# Editing a nanobody against a PAS domain protein

The surface this nanobody covers, on a PAS domain-containing protein from Neorhizobium alkalisoli, is mostly helical, with smaller contributions from strands and loops. It mixes hydrophobic side chains with polar and charged ones.

Target sequence: MGIQAIFQPDLSQLGMYAFDVCANKLIGDSAFANIHGLPVDKAANGLSIEFIINRIVDGDRERTAKEVHTAILTGAFIQSQFRVKTESGELKHVGWFGRCLHDADGMPTQFTGGVFDQSKGFVGRH

Starting binder sequence: EVQLVESGGGLVQAGGSLRLSCVASGISLEDSLLAWYRQPPGNERDWVATILLSRTNYADSVKGRFTVSRDNAKNTLYLQMNSLEPEDTATYYCWDLKNAIWGQGTLVTVSS

In silico complex, binder last:
Amino acid sequence: MGIQAIFQPDLSQLGMYAFDVCANKLIGDSAFANIHGLPVDKAANGLSIEFIINRIVDGDRERTAKEVHTAILTGAFIQSQFRVKTESGELKHVGWFGRCLHDADGMPTQFTGGVFDQSKGFVGRH
Amino acid sequence: EVQLVESGGGLVQAGGSLRLSCVASGISLEDSLLAWYRQPPGNERDWVATILLSRTNYADSVKGRFTVSRDNAKNTLYLQMNSLEPEDTATYYCWDLKNAIWGQGTLVTVSS
């Protein structure tokens, strides 16, 4: 069986998150924290969604908030991007994807997915 | 043009009750994720409660005492606060995820 080489992203650079919608608590792994420019312990202990949204630059904030809101309500898969400004003033370009799970009553429960550093592009250098 | 305005704060004796309102203009609150926060004097903002659709959730410190609700016809988010304690003294803010905006805040002071 000949398997063609498949270009795959470096999964060690993929940050994972889970957002408990009703508890307003997002937990991210160490890669999530690094991509967002956050302390690892803050992401592990839990973040509110507005903490994440308010770190997004003004030009991306309203659009991203609407994208997250629509994805929560519909449960549709979403892939998008936004820029965050770190405490040092550095601008980080975050790509993200996710999907909100709904329970049997149709209520949003868990929004889970991944983030990656989009400022380096798809080649993963520099 | 888009604005959230909190009201209903004031001075209340411990054990008392207050109802806060957050009225939206320029937007509809109907299907947004909405939250109440509070900022005690000299401290950071702390999450209090969230409402999305028919589901609510609360910080442990307010469970059983506070109730968040929404009246879509009045475009208003409410926080009913019962059994108030001096530790509940704070400026209370509402927040709307869909539009990524905060209200101006309303001060609640609970005297012992």

All structures and binding outcomes here are computed, and none is measured in a laboratory. Each round makes one edit to the template, meaning the best binder so far. Residues are numbered sequentially along each chain, without an antibody numbering scheme.

## The CDR loops around the target's His69 and Met107

Round 1 makes D31N in CDR1, where the binder's Asp31 rests against the target's Leu73 and hydrogen-bonds through its backbone to the target's His69. Does the edit help or harm binding? Neither, really, in the prediction, so the template stays. Asn31 keeps the hydrogen bond and loses the Leu73 contact, suggesting that neither that contact nor the negative charge matters much.

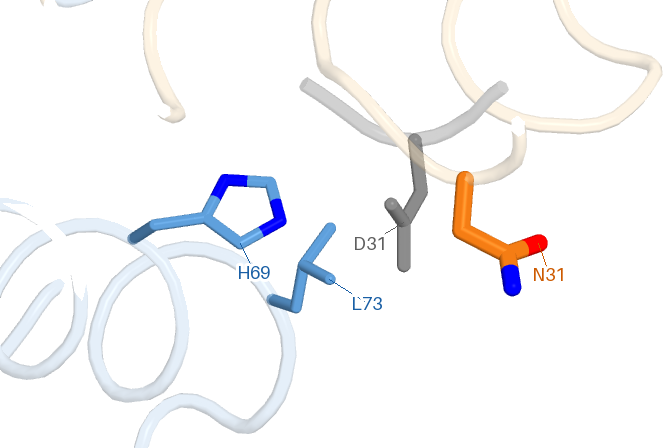
D31N beside the target's His69 and Leu73, with the old side chain gray, the new one orange and target residues blue. The close-ups each come from a single predicted structure, whose polar contacts are dashed; only those that persist from model to model count as bonds in the text.

Round 2 tries D31G, removing the side chain that meets the target's Leu73. Does this variant outperform the template? No, they are predicted to perform alike. Gly31 only grazes the target's His69 and Leu73, so the interface seems to depend little on this position.

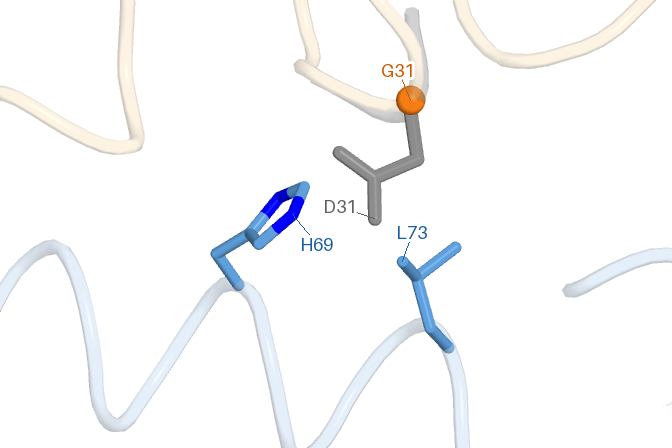
D31G with the target's His69 and Leu73.

Round 3 makes R55W in CDR2. The binder's Arg55 lies against the target's Cys22 and Met107 and forms a salt bridge with its Asp103. How does the edit rate? Very harmful, by the prediction. The variant cannot be placed reliably on the target, so its contacts are unknown. Losing the charge pair and having to fit a rigid ring are both plausible causes.

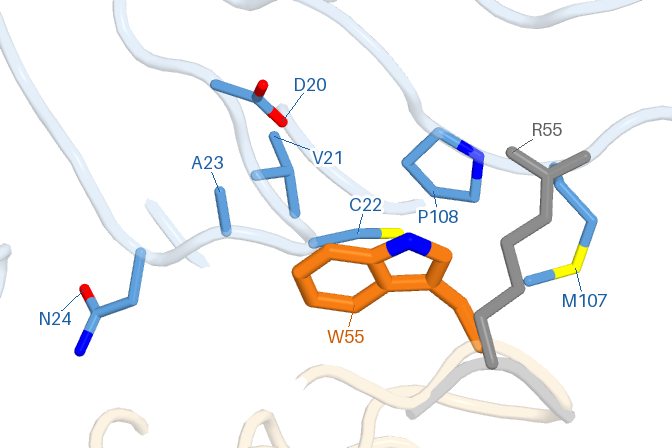
R55W laid onto the template's pose, with the target's Asp20 to Asn24, Met107 and Pro108.

Round 4 tests D31Y, putting an aromatic ring where the binder's Asp31 meets the target's His69 and Leu73. Is that a help or a harm? Neither, as modelled, and Asp31 stays. Tyr31 retains only the backbone hydrogen bond to His69. Such tolerance of size and charge suggests a side chain with little to do.

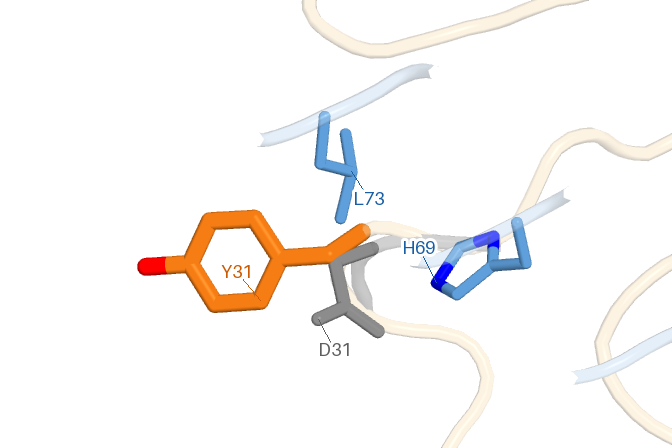
D31Y beside the target's His69 and Leu73.

Round 5 makes L97M in CDR3, where the binder's Leu97 touches the target's Ile53. Does methionine outperform leucine? No, their predicted binding is similar, and leucine stays. Met97 reaches the target's Ile49, Val68, His69 and Ile72 instead. Meanwhile the binder's Tyr37 loses its hydrogen bond to the target's Ser48, and the binder's Leu53 leaves the target's Pro108, so gains and losses may cancel.

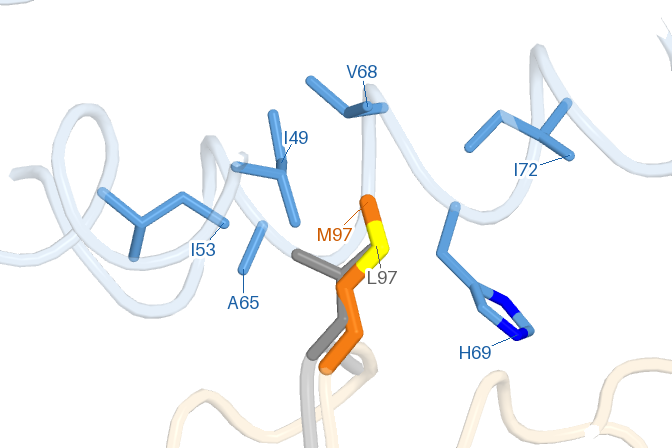
L97M among the target's Ile49, Ile53, Ala65, Val68, His69 and Ile72.

Round 6 tries L53Y in CDR2. The binder's Leu53 sits on a hydrophobic patch formed by the target's Leu73, Met107 and Pro108. How does this edit rate? Most likely neutral, the prediction says, and the template stands. Tyr53 touches only Leu73, which suggests that covering the whole patch from here is optional.

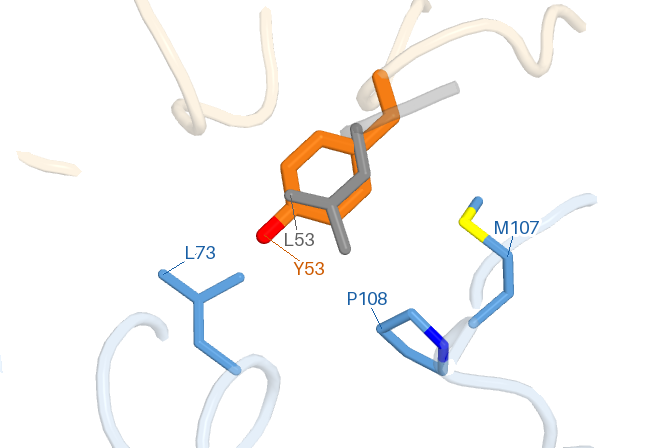
L53Y with the target's Leu73, Met107 and Pro108.

Round 7 makes L33Y in CDR1, where the binder's Leu33 scarcely reaches the target's Val21 and His69. Does it help or harm? It helps predicted binding greatly, and the variant becomes the template.

Tyr33 packs against the target's Val21 and Ile49 and hydrogen-bonds to the backbone of Val21, while its own backbone bonds to the target's His69. The binder's Leu97 also gains contact with His69, although the binder's Tyr37 and Leu53 lose the target's Ser48 and Pro108, respectively. The longer side chain probably fills space that leucine leaves open, with a ring for the hydrophobic surface and a hydroxyl for the polar backbone.

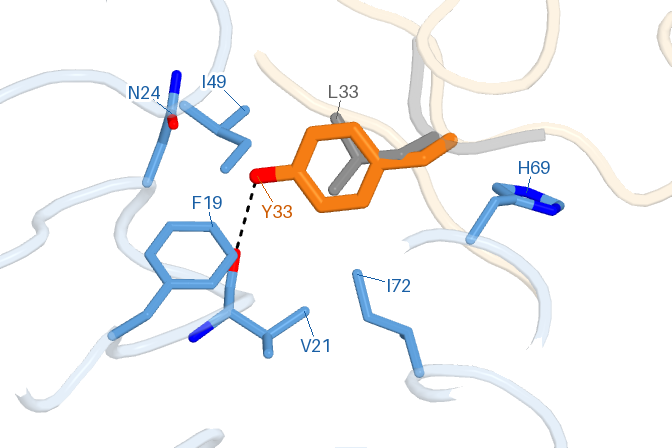
L33Y among the target's Phe19, Val21, Asn24, Ile49, His69 and Ile72.

## CDR3 along the target's helices

Round 8 tests N99S, shortening the binder's Asn99, which only brushes the target's Glu62 and Lys66. Does the variant outperform the template? No, the two are computed to bind alike, and the edit is dropped. Ser99 just skims Glu62. A few contacts elsewhere disappear, including the backbone bond from the binder's Tyr33 to the target's His69, apparently at little cost.

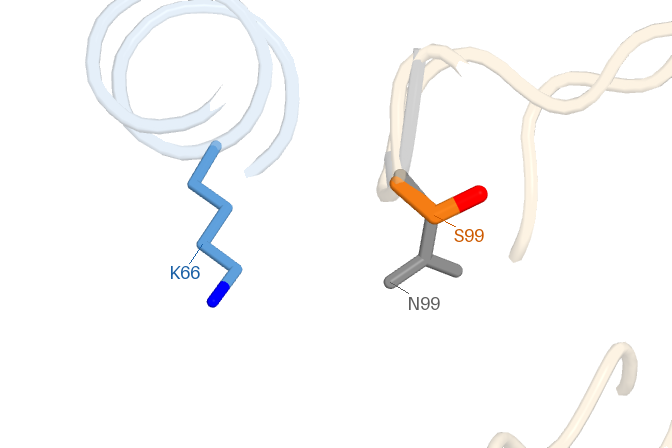
N99S near the target's Lys66.

Round 9 makes K98E, reversing the charge of the binder's Lys98, which leans on the target's His69. How does the reversal rate? Neutral in the prediction, so the template is unchanged. Glu98 still leans on His69, while the binder's Leu53 trades the target's Leu73 for Pro108. Either side chain can presumably supply the His69 contact through its carbon stem.

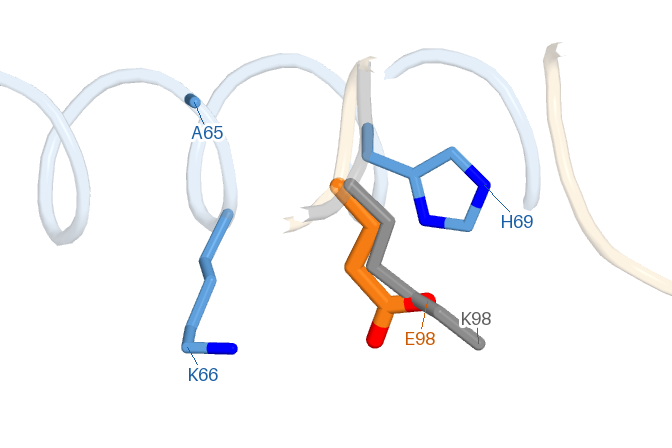
K98E with the target's Ala65, Lys66 and His69.

Round 10 tries N99Y, enlarging the binder's Asn99 at the fringe of the target's Glu62 and Lys66. Does this help or harm? It helps, as modelled, and joins L33Y in the template. Tyr99 lies against Lys66. An aromatic ring can cover the long carbon chain of a lysine, and it probably bridges a gap that asparagine and serine are too short to cross.

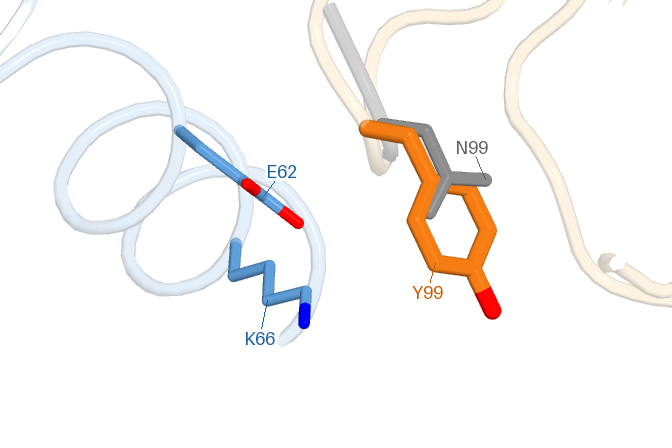
N99Y beside the target's Glu62 and Lys66.

Round 11 applies L97M to this template, in which the binder's Leu97 touches the target's Ile53, Ala65 and His69. Does the variant outperform it? No, it is predicted to underperform. Met97 keeps His69 but exchanges the others for the target's Phe19, Ile49 and Ile72. The same edit is neutral in round 5. With both new tyrosines present, leucine seems better seated, so there may be more to lose by replacing it.

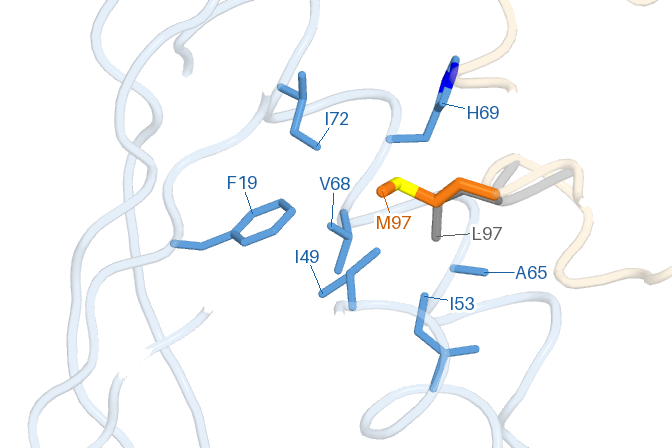
L97M among the target's Phe19, Ile49, Ile53, Ala65, Val68, His69 and Ile72.

## The surface spanning the target's Val21, His69 and Pro108

Round 12 makes S32T in CDR1, adding a methyl group to the binder's Ser32, which has only glancing contact with the target's His69. How does it rate? Harmful, according to the prediction, and serine stays. Thr32 meets His69 just as lightly, so the contacts do not explain the loss.

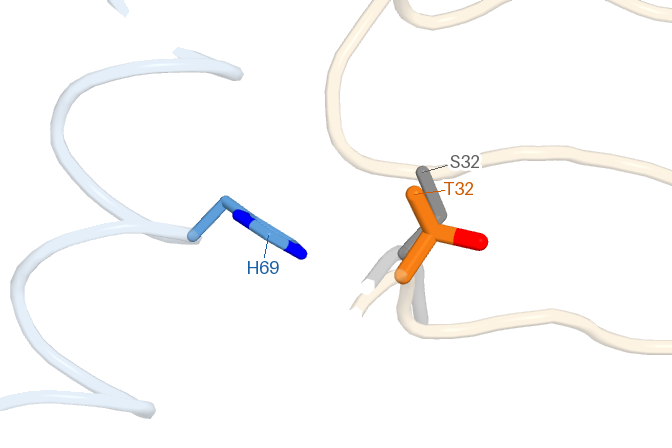
S32T near the target's His69.

Round 13 tests L52Y in CDR2, where the binder's Leu52 rests on the target's Pro108. Does the ring help or harm? It harms predicted binding severely. Tyr52 keeps Pro108 and adds the target's Ile72 and Leu73, while the binder's Leu53 loses Leu73. That lost contact is tolerated in round 9, so crowding by the bulky ring is a likelier cause.

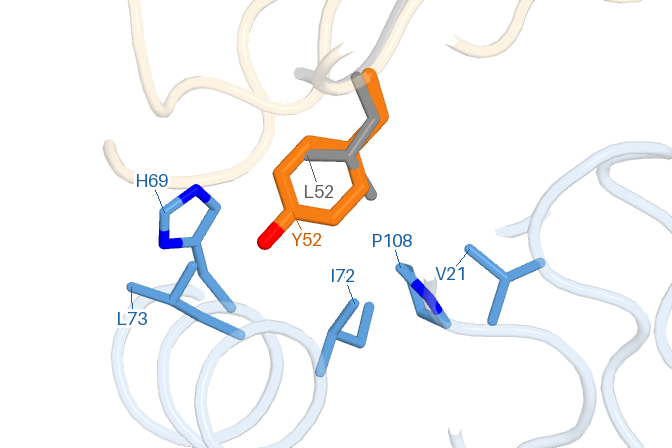
L52Y with the target's Val21, His69, Ile72, Leu73 and Pro108.

Round 14 makes Y33D. The binder's Tyr33 lies against the target's Val21 and Ile49 and has hydrogen bonds to its Val21 and His69. Does aspartate outperform it? No, it underperforms by a wide predicted margin. No dependable binding arrangement emerges for the variant. A short, charged side chain would probably give up the ring's packing and be costly to bury beside hydrophobic residues.

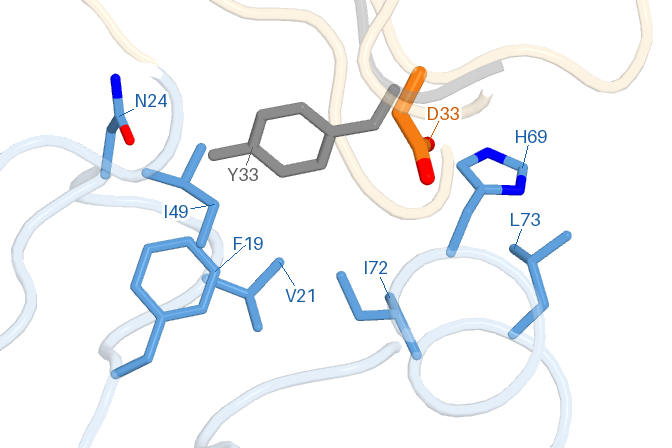
Y33D laid onto the template's pose, with the target's Phe19, Val21, Asn24, Ile49, His69, Ile72 and Leu73.

Round 15 tries L97I, placing an isomer where the binder's Leu97 meets the target's Ile53, Ala65 and His69. How does it rate? Very harmful, as computed, and leucine remains. Ile97 touches the target's Ile49 and His69 but leaves Ile53 and Ala65, and the binder's Tyr33 picks up the target's Ile72. Methionine gives up the same partners in round 11, suggesting that leucine's shape matters in this template, beyond its hydrophobicity.

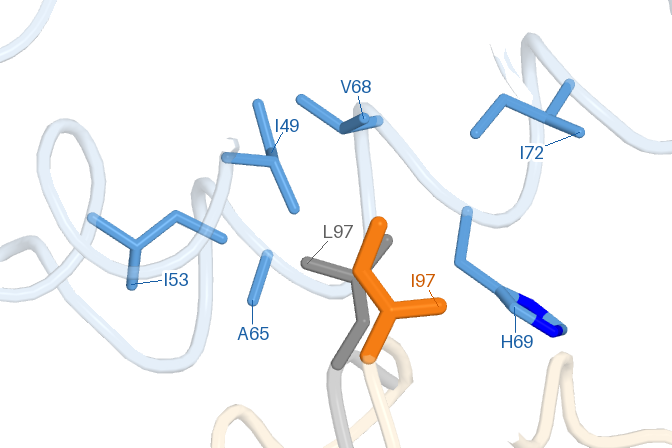
L97I among the target's Ile49, Ile53, Ala65, Val68, His69 and Ile72.

Round 16 makes Y33N, putting a neutral amide in place of the ring that spans the target's Val21 and Ile49. Is it a help or a harm? A large harm, in the prediction. Asn33 hardly reaches the target's Val21, His69 and Ile72. The binder's Trp95 and Leu97 also lose the target's Ile49 and His69, respectively, so tyrosine may support the CDR3 packing around it.

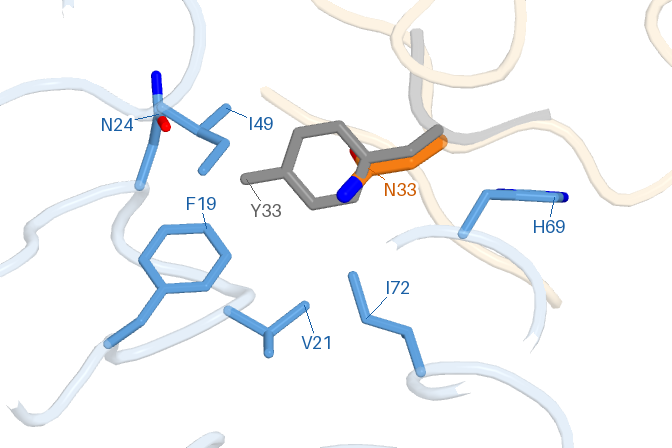
Y33N with the target's Phe19, Val21, Asn24, Ile49, His69 and Ile72.

Round 17 tests Y33A, leaving a methyl group where the binder's Tyr33 engages the target's Val21, Ile49 and His69. Does this variant outperform the template? No, its modelled binding is far worse, and tyrosine stays. Ala33 keeps only the backbone hydrogen bond to His69. The benefit of tyrosine therefore seems to lie in its side chain, though these edits do not separate the ring from the hydroxyl.

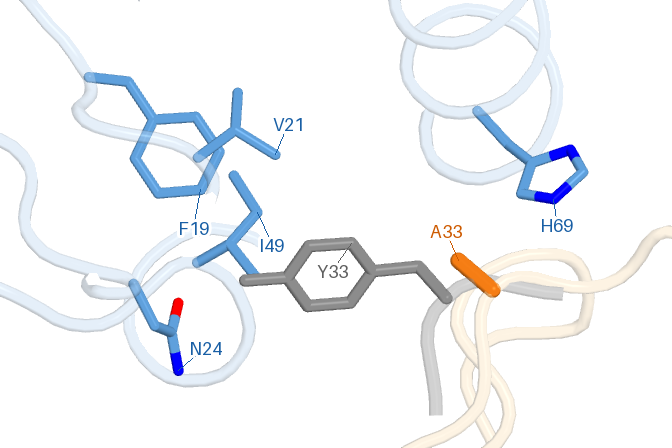
Y33A with the target's Phe19, Val21, Asn24, Ile49 and His69.

Round 18 makes L52V, shortening the binder's Leu52 where it touches the target's Pro108. How does that rate? Most likely neutral, by the prediction, so leucine is retained. Val52 still reaches Pro108. Taken with L52Y, this suggests that a modest aliphatic side chain is enough here and that room is limited.

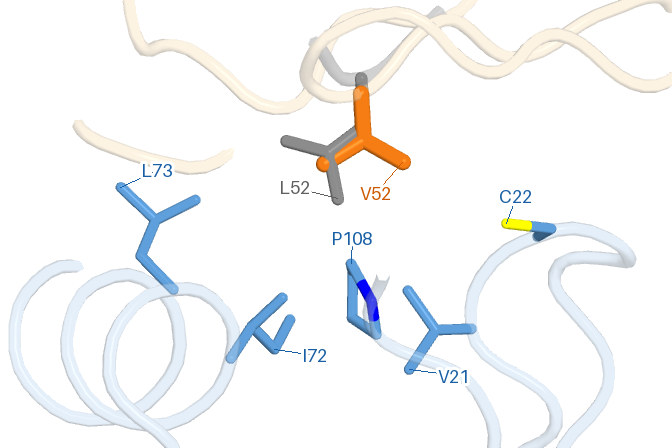
L52V with the target's Val21, Cys22, Ile72, Leu73 and Pro108.

Round 19 returns to K98E, with the binder's Lys98 still against the target's His69 and now next to the binder's Tyr99. Does it help or harm? It helps predicted binding and enters the template. Glu98 keeps the His69 contact, and the binder's Asn57 gains the target's Ala23. The binder's Tyr33 loses its backbone bond to His69, and its Leu53 leaves the target's Leu73.

A negative charge may suit the target's nearby Lys66, although no salt bridge appears. Only N99Y distinguishes this template from that of round 9, where the edit is neutral, so the benefit seems to depend on Tyr99. The contacts do not show why.

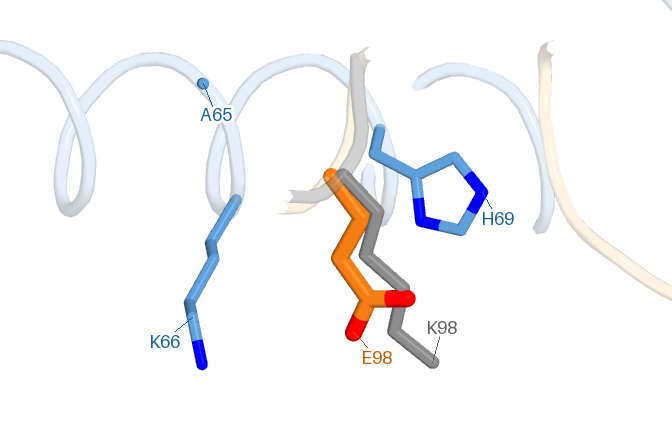
K98E beside the target's Ala65, Lys66 and His69.

## The whole interface

The best design overall carries L33Y/K98E/N99Y and is predicted to bind far better than the starting nanobody, with a confidently modelled interface.

Final binder sequence: EVQLVESGGGLVQAGGSLRLSCVASGISLEDSYLAWYRQPPGNERDWVATILLSRTNYADSVKGRFTVSRDNAKNTLYLQMNSLEPEDTATYYCWDLEYAIWGQGTLVTVSS

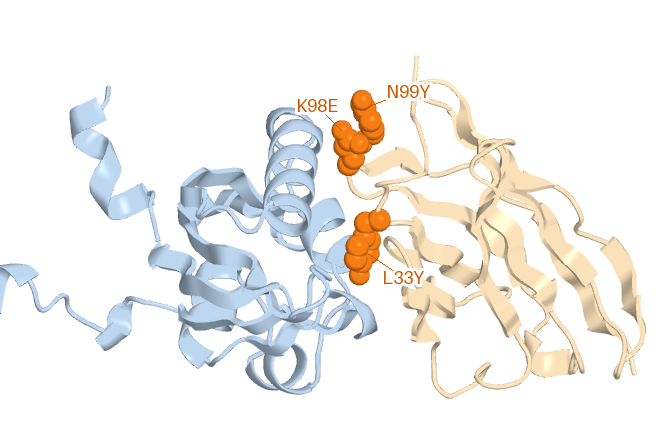
The final complex, with the target pale blue, the binder pale orange and side chains that differ from the start as orange spheres.

Above all, the predictions favor tyrosine at binder position 33, where it covers the target's Val21 and Ile49 and hydrogen-bonds to the Val21 backbone. In CDR3 they favor leucine at 97 against the target's Ile53, Ala65 and His69, tyrosine at 99 against the target's Lys66 and, once that tyrosine is present, glutamate at 98. In CDR2 they favor leucine or valine at 52 on the target's Pro108, and keeping Arg55, which pairs with the target's Asp103.

The binder's Tyr37, Trp95 and Trp102 gather around the target's Glu50, and its Trp47 and Asn57 cover the target's Cys22 to Asn24, but these positions are never edited, so their preferences are unknown. Binder positions 31 and 53 tolerate the replacements tried.

The binder edits to avoid, by these predictions, are short side chains at 33, tyrosine at 52, tryptophan at 55, threonine at 32 and, in the improved design, isoleucine or methionine at 97. Added bulk appears to pay where it closes a gap to the target, while side chains that already fit are better left at their present size and shape.